Student: What stands out on this target is a tryptophan in one of its loops, a large aromatic side chain that an antibody can cover. The target is a DUF6883 domain-containing protein from bacteria, and I have its sequence and that of a starting antibody Fv.
Target: MRIRPDATISRDKLVKYLLVSRPWDDKSVFLSRAGYTLANPDDLEHAIRELAASVGASEDARNEYGVFWRVEGELVGPLARLAVELIWMRRQINERFPFVALKPRRVPKKPAKPGDSHVA
Starting antibody, heavy-chain then light-chain: VH: QVQLVQSGAEVKKPGASVKVSCKASGYTFTEYFAVWVRQAPGQGLEWMGDLNPYDGLTFYSENFKGRVTMTRDTSTSTVYMELSSLRSEDTAVYYCARLGNDLDWGLHWGQGTLVTVSS VL: DIQMTQSPSSLSASVGDRVTITCQASQDIDDDLSWYQQKPGKAPKLLIYYADFLEDGVPSRFSGSGSGQDYTLTISSLQPEDFATYYCLQLASLPETFGQGTKLEIK

This is the structural model for those sequences.
């Protein structure tokens, strides 16, 4: 399943969640490596939309308000590419796909061996 | 349980400043934005600004920019709002609130602090 | 700035009635809307966030719906303790903005 190209992202999610310092799971340091800061939130929004449009989503979880979908891939930023997971929610009440979260994704540097479970 | 306890009511003269405190408990203080909202008598709610307690980042309403300063003390889990150059139209109840994160994107409010500005 | 227009400004209803309050945003706010109940002399209380998520401890007679620019708070069977002013808040974009409020009174 693909996230719709017209899926929307709250601006406050960008400037008060993704691009701000936090005591844990601080995404702003990670995102700054690709050139995303509070100075260019539109660039991040565009990159998230492009990634979500370019790869298929897989079901992540469900609750009484909808179904969570995961998109895995790379954000293409001004300075670098970042491996990420994007979490979207298909809303039961209106069938929209609001953006929920971004998580860094570790990409293995070498091919995995049989029995090697180091994947993050 | 989220709990925000604000300082007591204040009476000020025009031209003075007021500093309202808001002590947080029941959650990790630095993990969530603090929000300040005011309500003039008989009126609706007016956003004043936000503060990230982790690093002190602020977003101020243009209506109050230049007169409002928001700070915090992480050692006491307390946020502060200071409003300067007070006018009679600044008479209001001032609320602090905690903004949730991720899916919990809503406000949990303190009890409010009445500030009266009169000659 | 995103402007939030609530309707109606005031409403009289009887215990047991179904009550509907609406908020219209001046642009798409992507479900990033919350509803608050405020009783006289008290702080606002969160009822609904993300358009339809019910806050823990809020009675199930409260529900939220809507999308895009148009959102609705519904009380399915009005109780005496539901007299209050109700506010919506958009958290999609700075500056965050409230609706002007809807005062709910008993007939």
């Amino acid at each position: 399943m693909r996230i719709r190209p017209d899926a929307t992202i709250s601006r406050d999610k960008l400037v008060k969640y993704l691009l701000v310092s936090r005591p844990w799971d601080d995404k702003s340091v990670f995102l700054s490596r690709a050139g995303y800061t509070l100075a260019n939130p539109d660039d991040l929004e565009h990159a998230i939309r492009e990634l979500a449009a370019s790869v298929g989503a897989s079901e992540d979880a469900r609750n009484e308000y909808g179904v969570f979908w995961r998109v895995e891939g790379e954000l293409v930023g001004p300075l670098a590419r970042l491996a990420v997971e994007l979490i979207w929610m298909r809303r039961q009440i209106n069938e929209r796909f609001p953006f929920v979260a971004l998580k860094p994704r570790r990409v293995p540097k070498k091919p995995a061996k049989p029995g090697d479970s180091h994947v993050a | 349980q989220v709990q925000l306890v604000q300082s007591g009511a204040e009476v000020k003269k025009p031209g003075a400043s007021v500093k309202v405190s808001c002590k947080a408990s029941g959650y990790t203080f630095t993990e969530y934005f603090a929000v300040w909202v005011r309500q003039a008598p008989g009126q609706g709610l007016e956003w004043m600004g936000d503060l990230n307690p982790y690093d002190g980042l602020t977003f101020y309403s243009e209506n109050f920019k230049g007169r409002v300063t928001m700070t915090r003390d992480t050692s006491t889990s307390t946020v502060y709002m200071e409003l300067s150059s007070l006018r009679s139209e600044d008479t209001a109840v001032y609320y602090c609130a905690r903004l949730g994160n991720d899916l919990d994107w809503g406000l949990h409010w303190g009890q409010g602090t009445l500030v009266t500005v009169s000659s | 700035d995103i402007q939030m227009t609530q309707s109606p400004s005031s409403l009289s209803a009887s215990v047991g009635d179904r009550v509907t309050i609406t908020c219209q945003a001046s642009q798409d706010i992507d479900d990033d809307l919350s509803w608050y109940q405020q009783k006289p002399g008290k702080a606002p209380k969160l009822l609904i966030y993300y358009a339809d998520f019910l806050e823990d401890g809020v009675p199930s007679r409260f529900s939220g719906s809507g999308s895009g620019q148009d959102y609705t708070l519904t009380i399915s069977s009005l109780q005496p303790e539901d007299f209050a002013t109700y506010y919506c808040l958009q958290l999609a974009s700075l500056p965050e903005t409230f609706g002007q409020g809807t005062k709910l009174e008993i007939k």
How does this antibody meet that tryptophan?

Tutor: The tryptophan is W24, and the starting heavy-chain touches it with E31 in CDR-H1. Nearby, heavy-chain CDR-H2 covers the target's V20 to P23 and L38, and heavy-chain D50 pairs with the target's K16. The light-chain brings a cluster of acids to the target's R91 and R96. Numbers simply run along each chain, not by an antibody scheme. The structures are predicted, and each effect comes from comparing a model's interface scores, not from a measurement, so whether any of these antibodies really binds is unknown.

Student: Take heavy-chain F33K first. F33 is in CDR-H1, packed against the target's K16 and V20. What does a lysine do there?

Tutor: It is predicted to be very damaging, so the starting antibody remains the best design so far. The model finds no trustworthy placement for this variant, so there are no new contacts to read. A likely reason is charge: the replacement puts a positive lysine where an aromatic ring sat beside the target's own lysine, K16.

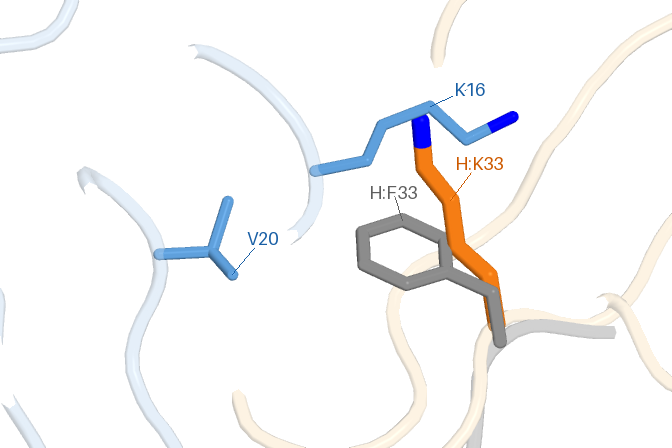
Heavy-chain F33K laid onto the earlier pose near the target's K16 and V20, with the old side chain gray, the new one orange and the target blue. The close-ups each come from a single predicted structure, whose polar contacts are dashed; a bond that most other predictions lack is treated as absent in the text.

Student: Next, three replacements together: heavy-chain Y54D in CDR-H2, and light-chain A92D and S93P in CDR-L3. Y54 lies against the target's S21, R22 and P23. A92 makes backbone hydrogen bonds around S10, R11 and D12, and S93 is only marginally in contact.

Tutor: This variant is much less likely to bind, by the model, and is not carried forward. Again the pose is too uncertain to interpret. Swapping a broad tyrosine ring for a short, charged aspartate could well cost packing, but the three changes arrive together, so none can be singled out.

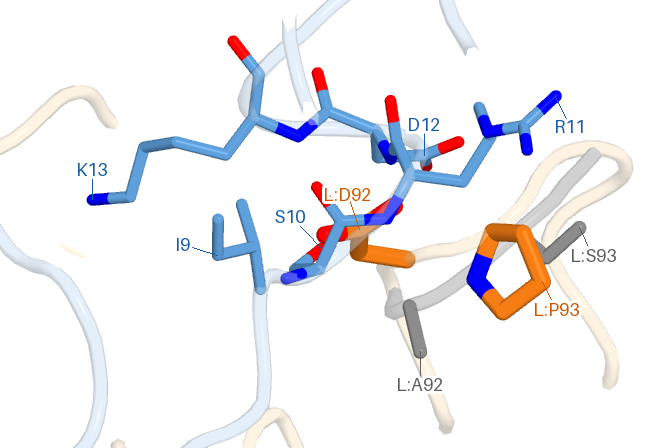
Light-chain A92D and S93P laid onto the earlier pose, with the target's I9, S10, R11, D12 and K13.

Student: What about light-chain D30G? In CDR-L1, D30 hydrogen-bonds to the target's T8, packs on T8 and P98, and forms a salt bridge with R96.

Tutor: The replacement is predicted to be advantageous, and it becomes part of the best design so far. The contacts don't explain that, since glycine gives up the salt bridge and the hydrogen bond and just grazes T8 and P98. One tentative inference is that D30 sits among other acids, D28, D31 and D32, and removing one eases their mutual repulsion.

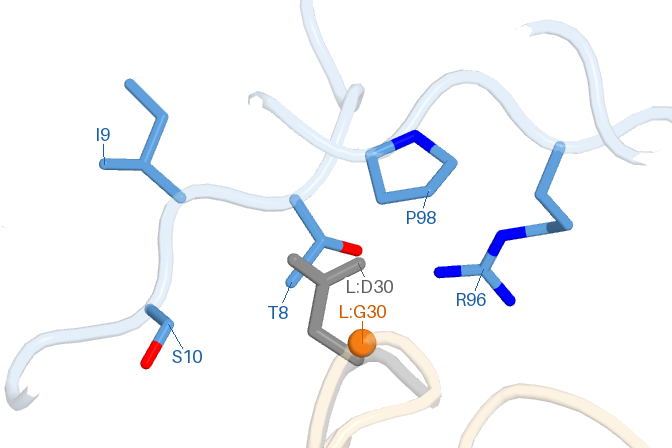
Light-chain D30G, with the target's T8, I9, S10, R96 and P98.

Student: Now heavy-chain L57F, in CDR-H2, where the leucine packs on the target's V20 and L38. Both side chains are hydrophobic.

Tutor: Even so, the model rates this variant as far less likely to bind, and the leucine stays. No reliable pose emerges, so the cause is uncertain. Size is a reasonable suspect: phenylalanine is bulkier and may not fit the space that leucine fills.

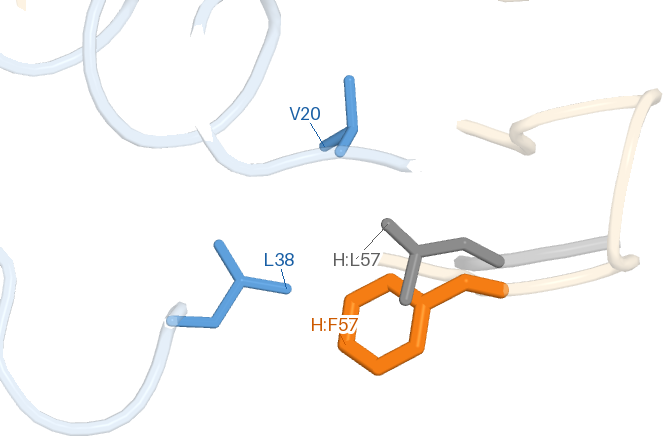
Heavy-chain L57F, with the target's V20 and L38.

Student: Heavy-chain Y54 comes up again, this time alone, as Y54R. Could arginine use the same S21, R22 and P23 surface?

Tutor: It reaches that surface, yet it is predicted to be damaging, and tyrosine is kept. Arginine still packs on all three target residues and adds hydrogen bonds to S21 and to the backbone of R22. Meanwhile heavy-chain L57 loses its packing on V20. The likely cost is the aromatic ring itself, which the new polar contacts don't seem to repay.

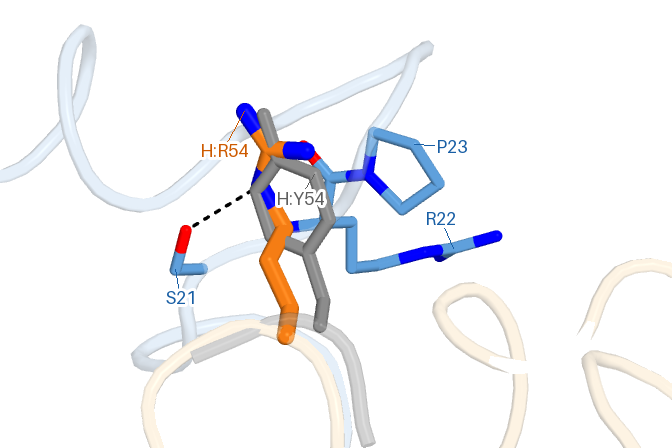
Heavy-chain Y54R, with the target's S21, R22 and P23.

Student: Back to the tryptophan, then: heavy-chain E31M. The glutamate hydrogen-bonds to W24 and packs on it.

Tutor: Methionine is predicted to be strongly advantageous, and this variant becomes the best design so far. The hydrogen bond goes, but the new side chain packs on R22 and P23 as well as W24. An uncharged, hydrophobic side chain probably suits the face of a tryptophan better than a charged one.

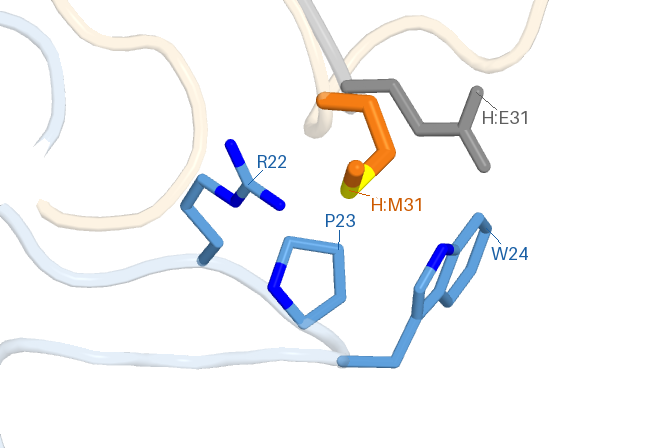
Heavy-chain E31M, with the target's R22, P23 and W24.

Student: Heavy-chain T28, also in CDR-H1, packs on W24 too. Does T28I extend that greasy patch?

Tutor: The variant is less likely to bind, by the model, so T28 stays. Isoleucine keeps the packing on W24, but heavy-chain M31 loses its contact with the target's R22. Perhaps the bulkier side chain crowds its neighbor, though the contacts show only that small change.

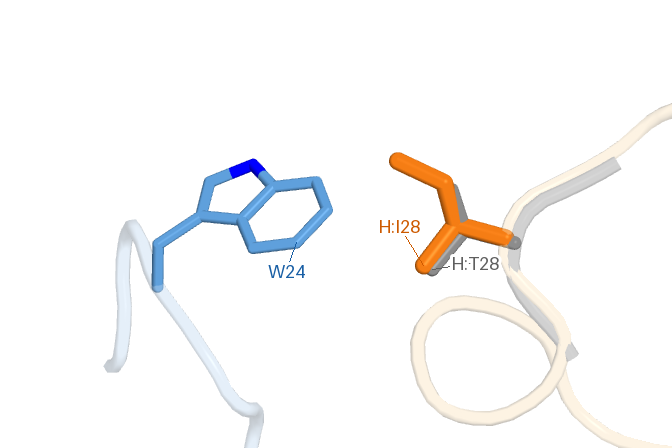
Heavy-chain T28I, with the target's W24.

Student: Another trio: heavy-chain N101D and D102G in CDR-H3, with light-chain F53Y in CDR-L2. N101 has no steady contact, D102 hydrogen-bonds to K13 through its backbone, and F53 packs on the target's Y65, M89 and R91.

Tutor: Together they are predicted to be advantageous, and all three are carried forward. D101 forms a salt bridge with the target's R22, a natural pairing of opposite charges. G102 keeps the backbone hydrogen bond to K13, which needs no side chain. Y53 gains a hydrogen bond to N63 and still packs on Y65 and M89, but no longer on R91. How much each replacement contributes is not separable here.

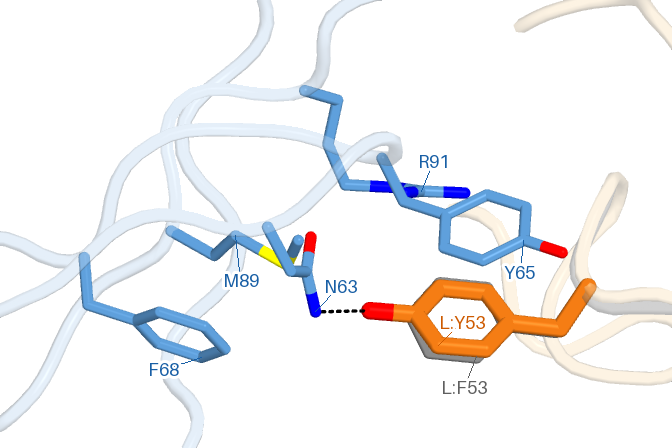
Light-chain F53Y, with the target's N63, Y65, F68, M89 and R91.

Student: Light-chain A92 returns, now as A92F. What can a large ring do where alanine offers mostly backbone contacts?

Tutor: It makes the variant more likely to bind, by the model, and it too is kept. Phenylalanine packs on the target's I9 and S10 while the backbone hydrogen bonds to S10, R11 and D12 persist. Elsewhere, heavy-chain F59 gains V15, heavy-chain W105 loses K16 and light-chain Y53 loses M89. The added hydrophobic surface over I9 is the likeliest benefit.

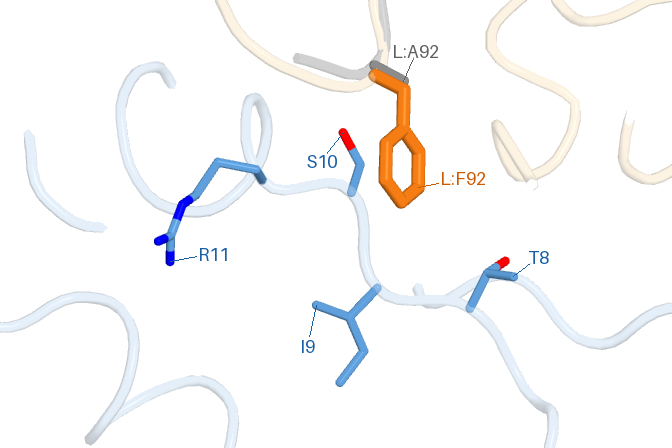
Light-chain A92F, with the target's T8, I9, S10 and R11.

Student: Does light-chain Y53 need its hydroxyl? Y53L would test that.

Tutor: Leucine is predicted to be damaging here, so tyrosine stays. It still packs on the target's Y65 but cannot form the hydrogen bond to N63, which is the probable loss. Light-chain D52 also stops packing on Y65, while new contacts from heavy-chain L103 to M89 and light-chain S93 to R11 don't make up for it.

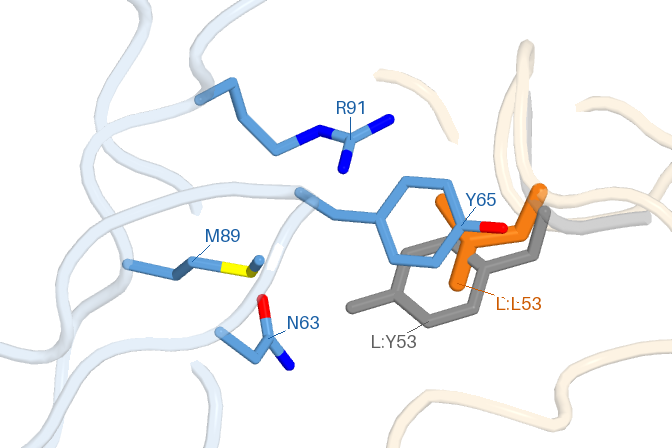
Light-chain Y53L, with the target's N63, Y65, M89 and R91.

Student: And its neighbor in CDR-L2, light-chain L54I? L54 only just reaches the target's Y65.

Tutor: That one is tolerated, with no real change predicted, and the best design so far stands. Isoleucine makes the same marginal contact. Two hydrophobic side chains of equal size, both at the edge, give the model little to distinguish.

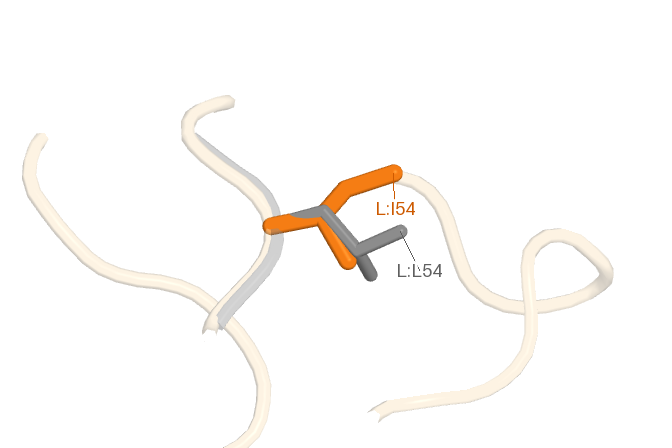
Light-chain L54I, with no target residue close enough to be drawn.

Student: Heavy-chain D55 in CDR-H2 packs on the target's S21. What if D55G removes that side chain?

Tutor: The prediction hardly moves: the replacement is tolerated, and D55 is retained. Glycine has no steady contact with the target, so the aspartate's packing on S21 seems to be worth little.

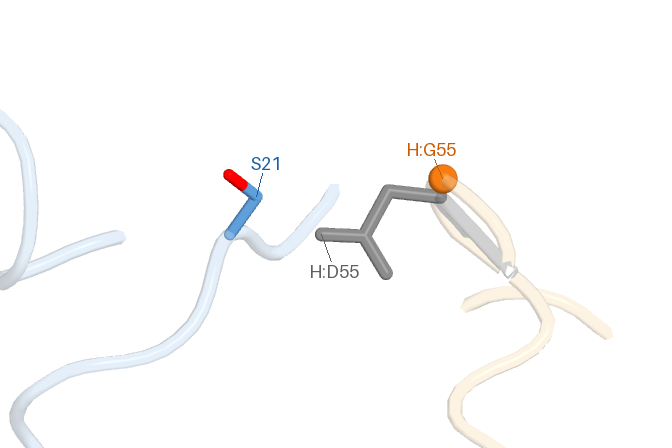
Heavy-chain D55G, with the target's S21.

Student: Then heavy-chain L99Y in CDR-H3, where the leucine lies at the fringe of the target's K16.

Tutor: By the model it is neither more nor less likely to bind, and leucine remains. That is despite a new hydrogen bond and packing on K16, plus heavy-chain W105 packing on K16 and Y17. Heavy-chain F59 loses V15, which may offset the gains.

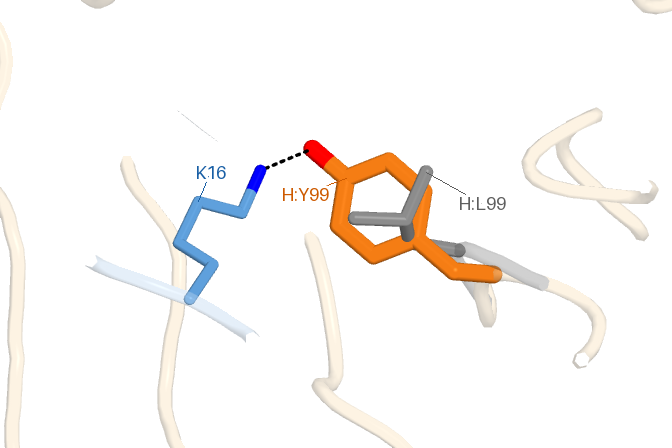
Heavy-chain L99Y, with the target's K16.

Student: One more combination: heavy-chain T28V and D50Q, with light-chain F92Y. D50 holds a salt bridge with the target's K16.

Tutor: This variant is predicted to be severely damaging and is dropped. V28 still packs on W24, and Y92 keeps the contacts of F92 while adding a hydrogen bond to the backbone of I9. Q50 replaces the salt bridge with a hydrogen bond and packing on K16, and heavy-chain F59 loses both V15 and K16. The lost charge pairing is a plausible culprit, but nothing isolates it.

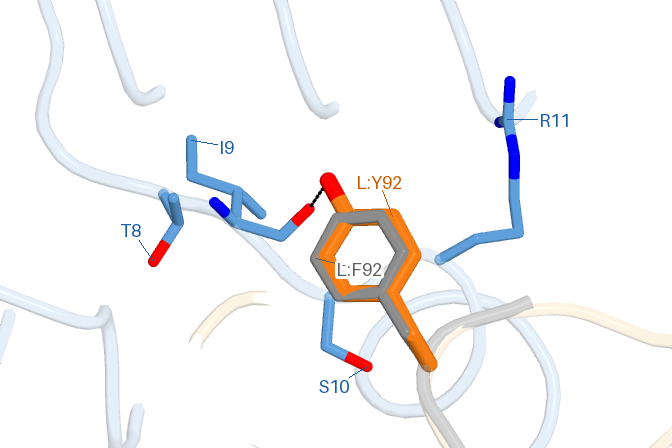
Light-chain F92Y, with the target's T8, I9, S10 and R11.

Student: So which design comes out on top?

Tutor: The one completed by light-chain A92F. It also carries light-chain D30G and F53Y, and heavy-chain E31M, N101D and D102G. It is predicted to be far better than the starting antibody.
Best design, heavy-chain then light-chain: VH: QVQLVQSGAEVKKPGASVKVSCKASGYTFTMYFAVWVRQAPGQGLEWMGDLNPYDGLTFYSENFKGRVTMTRDTSTSTVYMELSSLRSEDTAVYYCARLGDGLDWGLHWGQGTLVTVSS VL: DIQMTQSPSSLSASVGDRVTITCQASQDIGDDLSWYQQKPGKAPKLLIYYADYLEDGVPSRFSGSGSGQDYTLTISSLQPEDFATYYCLQLFSLPETFGQGTKLEIK

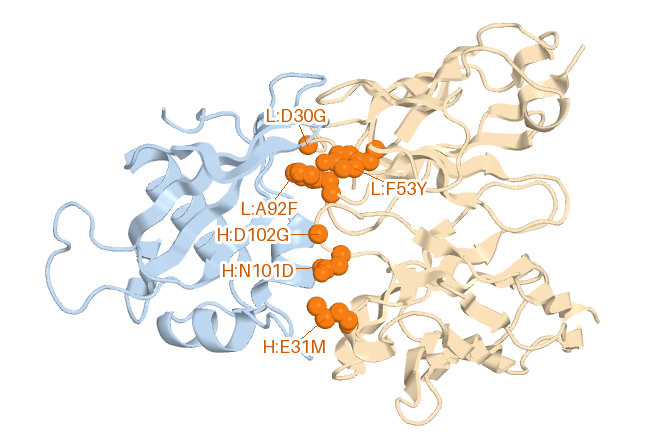
The whole complex, with the target pale blue, the antibody pale orange and the side chains that differ from the start as orange spheres.

Student: What does this target want from a binder?

Tutor: Around W24, the predictions favor an uncharged, flexible hydrophobic side chain at heavy-chain 31, with threonine kept at 28. Beside it, they favor tyrosine at heavy-chain 54 over arginine, and leucine at 57 over phenylalanine. Heavy-chain 33 should stay aromatic rather than turn positive next to K16.

On the light-chain, position 92 rewards a large hydrophobic ring over I9, and position 53 favors tyrosine, which packs on Y65 and reaches N63, over leucine.

Charge needs balance. The target's K16, R22, R91 and R96 all have acidic partners in the best design, though the value of heavy-chain D50 and D101 is known only from combined changes, and the light-chain acids facing R91 were never replaced. More acid is not always better, as light-chain D30G shows.

What to avoid, then, is a positive charge facing K16, extra bulk at heavy-chain 57, and trusting contact gains alone: Y54R and L99Y both add hydrogen bonds without any predicted benefit. Light-chain 54 and heavy-chain 55 and 99 tolerate the changes tried, so they look like places with room to vary.